# Shaping an antibody against 7,8-dihydroneopterin aldolase

On 7,8-dihydroneopterin aldolase, helices and neighboring loops form a surface where charged side chains lie beside small hydrophobic patches. An antibody Fv covers this surface with loops from its heavy and light chains.

Target: MDGDVHDRIILEGMVFHGRHGVLPAERELGQPFIVDVELRLDLRPAGLSDDLAQTVDYGEVHRLAKQVVEGEPAGLTETVAERIASATLEEHPLVEVVRVKVKKPNVRLDDTVLDGSAVEILRRRP

Starting antibody: VH: EVKLVESGPELKKPGETVKISCKASGFSLTDFKMNWVKQAPGKGLKWMGWIYALLNKTTYADDFKGRFAFSLETSASTAYLQINNLKNEDTATYFCARRAYNDAGMAYWGQGTTLTVSS VL: DIVMTQAPATLSVTPGDRVSLSCRASQSIKRFLYWYQQKSHESPRLLLKYTSRSTSGIPSRFSGSGSGSDFTLTINSVEPEDVGMYYCQNHFSKKYTFGGGTKLEIK

The two are predicted to dock like this:
Amino acid sequence: MDGDVHDRIILEGMVFHGRHGVLPAERELGQPFIVDVELRLDLRPAGLSDDLAQTVDYGEVHRLAKQVVEGEPAGLTETVAERIASATLEEHPLVEVVRVKVKKPNVRLDDTVLDGSAVEILRRRP
Amino acid sequence: EVKLVESGPELKKPGETVKISCKASGFSLTDFKMNWVKQAPGKGLKWMGWIYALLNKTTYADDFKGRFAFSLETSASTAYLQINNLKNEDTATYFCARRAYNDAGMAYWGQGTTLTVSS
Amino acid sequence: DIVMTQAPATLSVTPGDRVSLSCRASQSIKRFLYWYQQKSHESPRLLLKYTSRSTSGIPSRFSGSGSGSDFTLTINSVEPEDVGMYYCQNHFSKKYTFGGGTKLEIK
Repeated sequence: MDGDVHDRIILEGMVFHGRHGVLPAERELGQPFIVDVELRLDLRPAGLSDDLAQTVDYGEVHRLAKQVVEGEPAGLTETVAERIASATLEEHPLVEVVRVKVKKPNVRLDDTVLDGSAVEILRRRP
Repeated sequence: EVKLVESGPELKKPGETVKISCKASGFSLTDFKMNWVKQAPGKGLKWMGWIYALLNKTTYADDFKGRFAFSLETSASTAYLQINNLKNEDTATYFCARRAYNDAGMAYWGQGTTLTVSS
Repeated sequence: DIVMTQAPATLSVTPGDRVSLSCRASQSIKRFLYWYQQKSHESPRLLLKYTSRSTSGIPSRFSGSGSGSDFTLTINSVEPEDVGMYYCQNHFSKKYTFGGGTKLEIK
């Protein structure tokens, strides 16, 4: 309980253009995807030392998310989220827990226009 | 099940080029770093670097910048290590290795490819 | 780069002995230390991950400890099949350096 990390670095509302989806139009034309990434790690060492080596460069996390969303298409939004989470944990050993949300803001179900649909996952280092 | 199967032994002369393959099954090469590790006869393990298609990144250890190149053929589920301008000190066993999911430990190893470089 | 130093280079033991293999990092790697066993003419085998966590199929006589820059692999009761090389590896940095190895042999 008291060993859980509650400090977070938060990247919200990153908009990328990707070709994920099972529909031909999604694959050909692409669409915007909105990505949130939350990194949980102990931020006290960096805060006390002012040392970049003690934290995670969120510019690197942004580039990683960008590469995944703009790169090889996946059929499922769940796969996109999983790729971002897995790569984040792999590239950033200081991160104990990562939360990833991937939103399609332009979604229509039959004659209903939504403010979007989203997948949100939480992954932790074992 | 995850498996890595490397190409067979190579006998080469100095100055030649070799391309070692590592065929993967049970996972997508796109989703995991593929590591390469050198072991000269009677010596320890030396990490050479990795290639990571998902992020379009390749990293080489300092001693392996220049003559060494990693590549992937994703449609054939095969990773490659190419060594140009072979030297006698390139004589070694070369392993491909993949780490466990969401953990850095190298859990899966190829059987190794023995390269002998002699005149 | 983070330098990984293992000691001793060779360890000669009698079956049943409790032995400890040392691994030291040139800077803190927290607990991102991995142990491998390599038997003669075989590929390396992951023994312990994240300093002390066992992997499937690894005998319970293998345990790990340490954090920061000093780490230990302990074999509680050495068996003849444990002969081989033992390597530590850092995964804290993006360059996954190995230690030089410790050879375990039967006296």

The structures here are computed, so every effect on binding is a prediction rather than a measurement. Each variant is built on and compared with the template, the best design so far. Numbering runs sequentially along each chain.

## 1. Heavy Y52->K

True or false: with heavy Y52->K, the antibody no longer binds as well as the template?

Prediction: True, it binds far less well. This CDR-H2 tyrosine only grazes target A87, E90 and E91. Lysine might seem a natural partner for the glutamates, but the variant yields no reliable model of the complex, leaving the cause unclear.

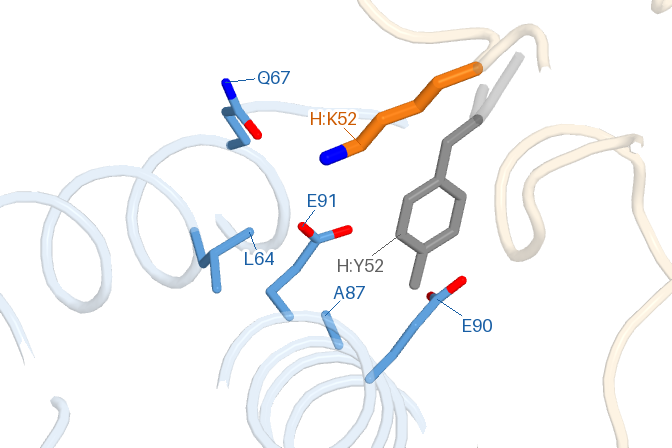
Heavy Y52->K, with the old side chain gray, the new one orange, and target L64, Q67, A87, E90 and E91 blue. Dashes in these pictures mark polar contacts in a single prediction; the text follows the consensus of the predictions, so the two can differ.

## 2. Heavy L54->V

How does heavy L54->V affect affinity?

Prediction: Affinity decreases sharply. The CDR-H2 leucine rests against target V68 and R83. Valine is also hydrophobic but may be too short to reach them, though the variant cannot be placed firmly enough to check.

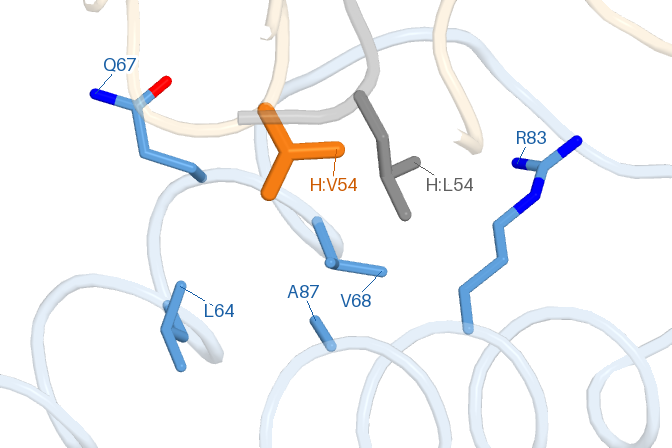
Heavy L54->V near target V68, R83 and A87.

## 3. Heavy Y52->F and L55->I

Do heavy Y52->F and L55->I make a better binder?

Prediction: No, a much worse one. Heavy L55, also in CDR-H2, nestles among target L64, Q67, A87 and E91. Isoleucine moves its branch point, while phenylalanine removes the hydroxyl of heavy Y52. No dependable binding arrangement emerges, and either mutation could be responsible.

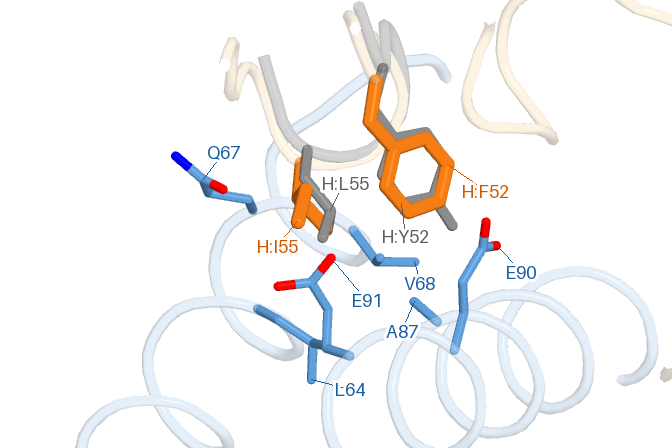
Heavy Y52->F and L55->I beside target L64, Q67, A87, E90 and E91.

## 4. Heavy Y52->H

Is binding up, down or flat after heavy Y52->H?

Prediction: Down, by a lot. Histidine offers a smaller, more polar ring where tyrosine brushes target A87, E90 and E91. The modeled complex is too uncertain to explain the loss, but a ring alone appears insufficient.

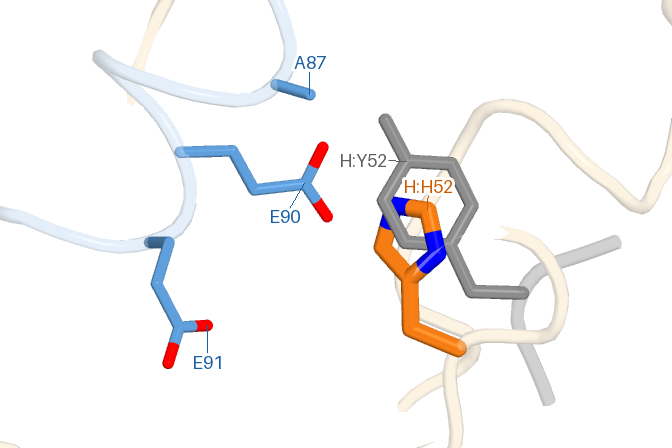
Heavy Y52->H facing target A87, E90 and E91.

## 5. Heavy D31->E and L55->F

How does predicted affinity change with heavy D31->E and L55->F?

Prediction: It falls steeply. Heavy D31 in CDR-H1 forms a salt bridge with target R83, and glutamate keeps that charge on a longer arm. Phenylalanine adds bulk where heavy L55 meets target L64 and A87. Either could disturb the fit, but there is no trustworthy structure to consult.

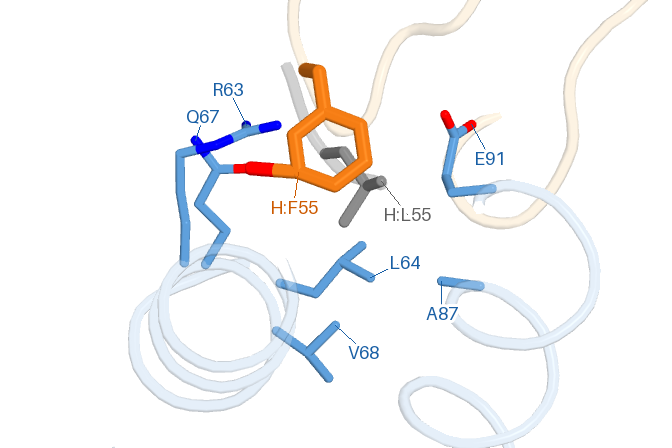
Heavy L55->F among target L64, Q67, A87 and E91.

## 6. Heavy T30->I

What is the verdict on heavy T30->I?

Prediction: Beneficial. The CDR-H1 threonine lies against target E72 and hydrogen-bonds to it. Isoleucine keeps the packing but has no hydroxyl for the bond, so the contacts do not explain the gain. This variant becomes the template.

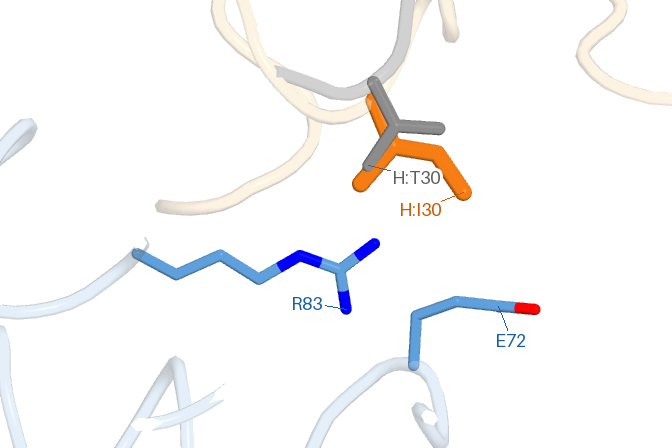
Heavy T30->I near target E72 and R83.

## 7. Heavy L54->W

True or false: heavy L54->W weakens binding relative to the template?

Prediction: True, and greatly. Tryptophan puts a large double ring where leucine meets target V68 and R83, and the antibody's placement becomes uncertain. Since the smaller valine also fares badly, this spot probably calls for leucine's size and shape.

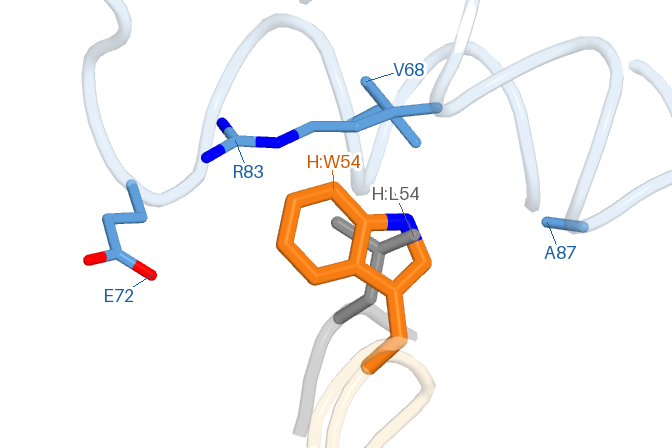
Heavy L54->W beside target V68, E72, R83 and A87.

## 8. Heavy A104->L and light F92->L

What do heavy A104->L and light F92->L do to affinity?

Prediction: Affinity increases. In CDR-H3, heavy A104 has no lasting contact, whereas leucine reaches target P93. In CDR-L3, light L92 keeps phenylalanine's contact with target P93 but loses target L94. A hydrogen bond that heavy Y52 makes to target E90 in the template also disappears.

New hydrophobic packing on the proline may outweigh these losses, though neither mutation is tested alone. Both join the template.

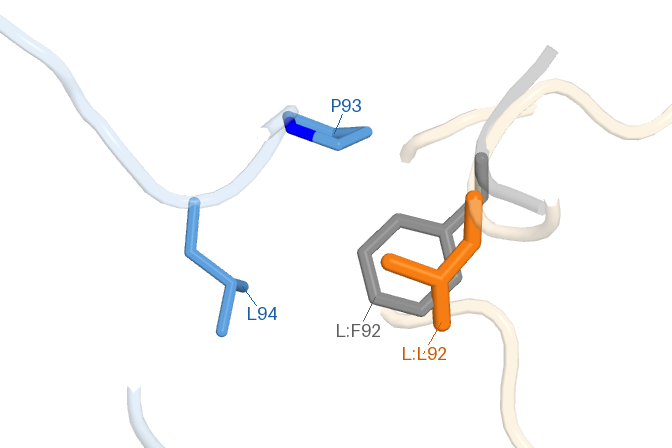
Light F92->L next to target P93 and L94.

## 9. Heavy Y101->K

Does heavy Y101->K make a better binder?

Prediction: Yes, it does. The CDR-H3 tyrosine leans on target E82 and hydrogen-bonds to target E82 and R123. Lysine keeps the packing, forms a salt bridge with target E82 and hydrogen-bonds to target S86. Heavy N102 gains a backbone hydrogen bond to target R125, while heavy I30 and R99 stop packing against target E72 and E90, respectively.

Pairing opposite charges plausibly drives the gain, and the template now includes this lysine.

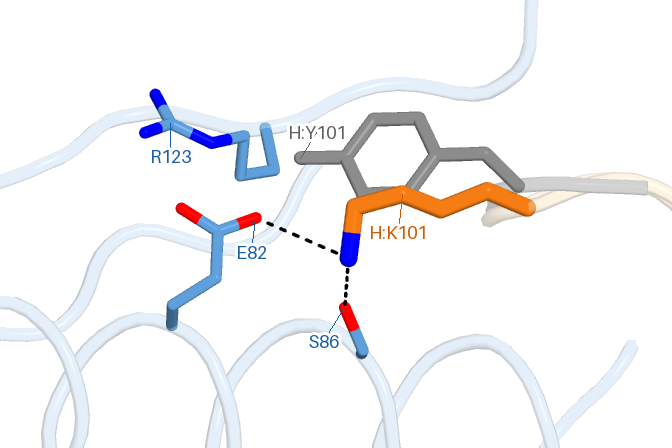
Heavy Y101->K with target E82, S86 and R123.

## 10. Heavy Y52->R

Up, down or flat: where does binding go with heavy Y52->R?

Prediction: Far down. In the current template, the tyrosine sits against target A87, E90 and E91. Arginine keeps the alanine contact and forms salt bridges with both glutamates. However, heavy K57 loses its bridge to target E91, and heavy R99 loses its hydrogen bond to the backbone of target E90. Arginine may be competing for glutamates that already have partners.

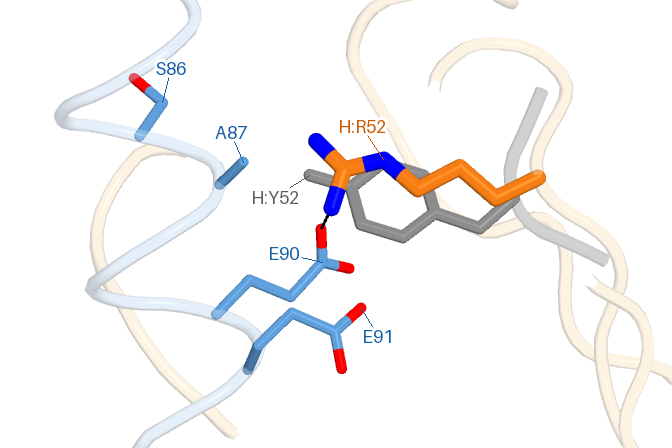
Heavy Y52->R facing target S86, A87, E90 and E91.

## 11. Heavy D31->N and K101->Y

What happens to predicted affinity with heavy D31->N and K101->Y?

Prediction: It falls. The salt bridges to target R83 and E82 both give way to hydrogen bonds, although light K94 gains a bridge to target E91. Restoring tyrosine reverses variant 9 and probably contributes to the loss, while asparagine's own effect is unresolved.

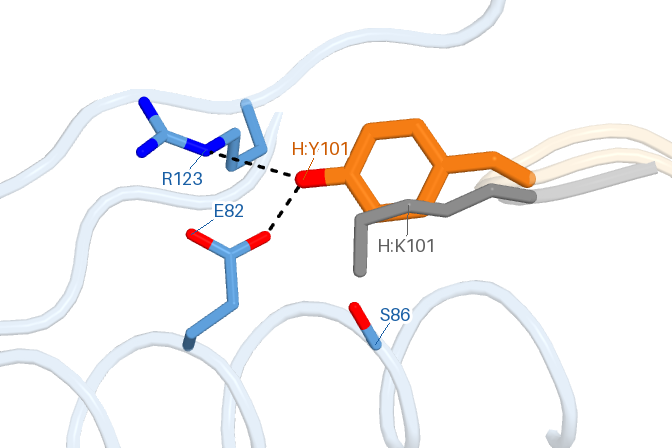
Heavy K101->Y with target E82, S86 and R123.

## 12. Heavy Y52->H

What is the verdict on heavy Y52->H in the current template?

Prediction: Detrimental. Histidine hydrogen-bonds to target E90 but gives up tyrosine's packing across target A87, E90 and E91. Heavy L55 also loses touch with target Q67 and A87, suggesting that tyrosine helps seat its neighbor.

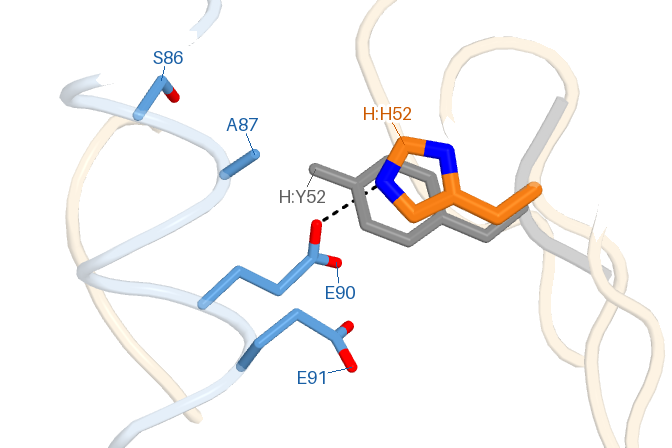
Heavy Y52->H near target S86, A87, E90 and E91.

## 13. Heavy N56->S

True or false: with heavy N56->S, binding falls short of the template's?

Prediction: False, it binds about as well. The CDR-H2 asparagine only skims target Q67, whereas serine hydrogen-bonds to it. That bond may simply replace one with water. The template keeps asparagine.

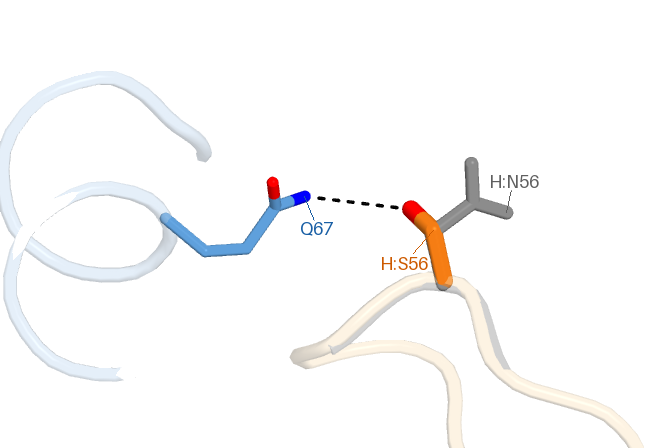
Heavy N56->S beside target Q67.

## 14. Heavy Y52->A and D103->Y

What effect do heavy Y52->A and D103->Y have on affinity?

Prediction: A large decrease. Heavy Y52 covers target A87, E90 and E91, and heavy D103 in CDR-H3 rests on target P126. Neither replacement holds a steady contact, and heavy K57 loses its salt bridge to target E91. Lost packing is a likely cause, but the blame cannot be divided.

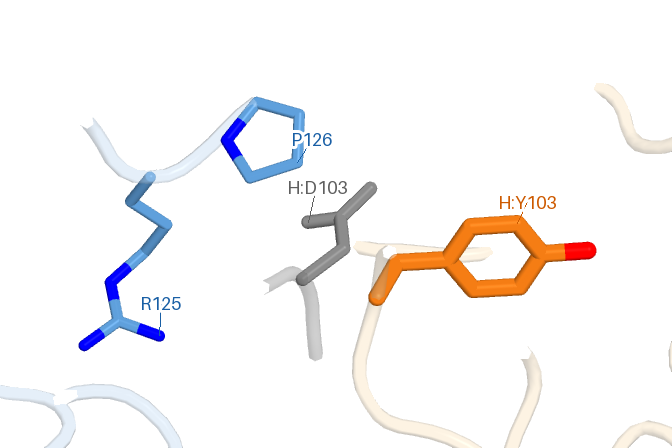
Heavy D103->Y near target R125 and P126.

## 15. Heavy N102->W

Is the antibody a better binder with heavy N102->W?

Prediction: No, a far worse one. This CDR-H3 asparagine hydrogen-bonds to target S86, touches target L89 and makes a backbone hydrogen bond to target R125. Tryptophan trades these for packing against target E82, R123 and P126, while heavy Y52 loses its packing on target A87 and E90. The bulky ring seems to disrupt a close polar fit.

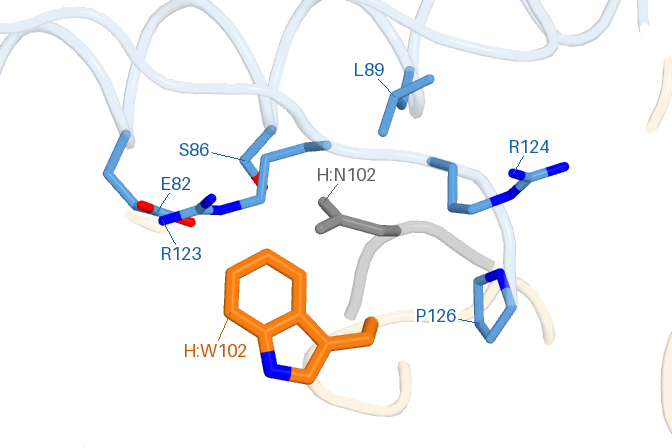
Heavy N102->W among target E82, S86, L89, R123 and P126.

## 16. Heavy K101->E and D103->Y

Do heavy K101->E and D103->Y send binding up or down, or leave it flat?

Prediction: Sharply down. Glutamate loses lysine's contacts with target E82 and S86, plausibly because like charges repel. Tyrosine only brushes target P126, where aspartate packs. Heavy D103->Y is never tested alone, so its share is unknown.

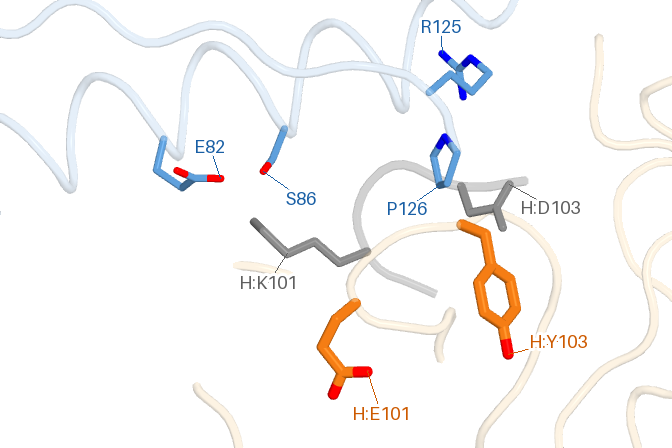
Heavy K101->E and D103->Y with target E82, S86, R125 and P126.

## What this target wants from a binder

The best design carries heavy T30->I, Y101->K and A104->L with light F92->L, and is predicted to bind far better than the starting antibody.

Its sequence: VH: EVKLVESGPELKKPGETVKISCKASGFSLIDFKMNWVKQAPGKGLKWMGWIYALLNKTTYADDFKGRFAFSLETSASTAYLQINNLKNEDTATYFCARRAKNDLGMAYWGQGTTLTVSS VL: DIVMTQAPATLSVTPGDRVSLSCRASQSIKRFLYWYQQKSHESPRLLLKYTSRSTSGIPSRFSGSGSGSDFTLTINSVEPEDVGMYYCQNHLSKKYTFGGGTKLEIK

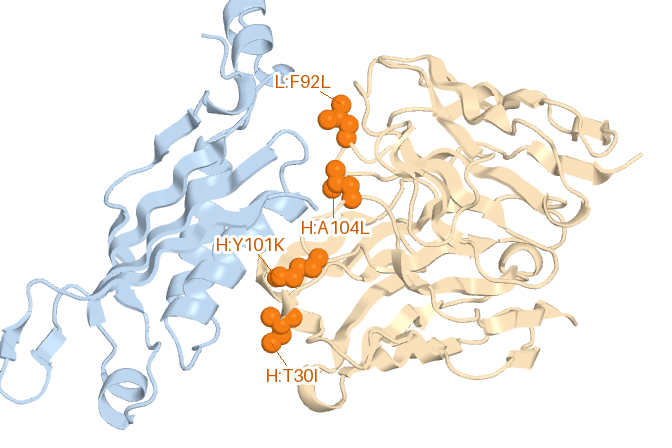
The whole final complex, with the target pale blue, the antibody pale orange and the mutated side chains as orange spheres.

The predictions favor complementary charges in particular places: heavy K101 at target E82, heavy D31 at target R83, heavy R99 at target E90, and heavy K33 and K57 at target E91. Of these, only heavy K101 is supported by a single mutation.

They also favor closely matched shapes on the helices. Heavy Y52 lies over target A87, E90 and E91, heavy L54 and L55 supply medium-sized hydrophobic side chains near target V68 and L64, and the compact, polar heavy N102 bonds to target S86. On the loop, heavy L104 and light F32 give target P93 hydrophobic partners. Isoleucine is preferred to threonine at heavy 30, for unclear reasons, while heavy 56 accepts asparagine or serine.

The predictions argue against replacing heavy Y52, even to add salt bridges, against shrinking or enlarging heavy L54, and against a bulky ring at heavy 102. More tentatively, they disfavor a negative charge facing target E82.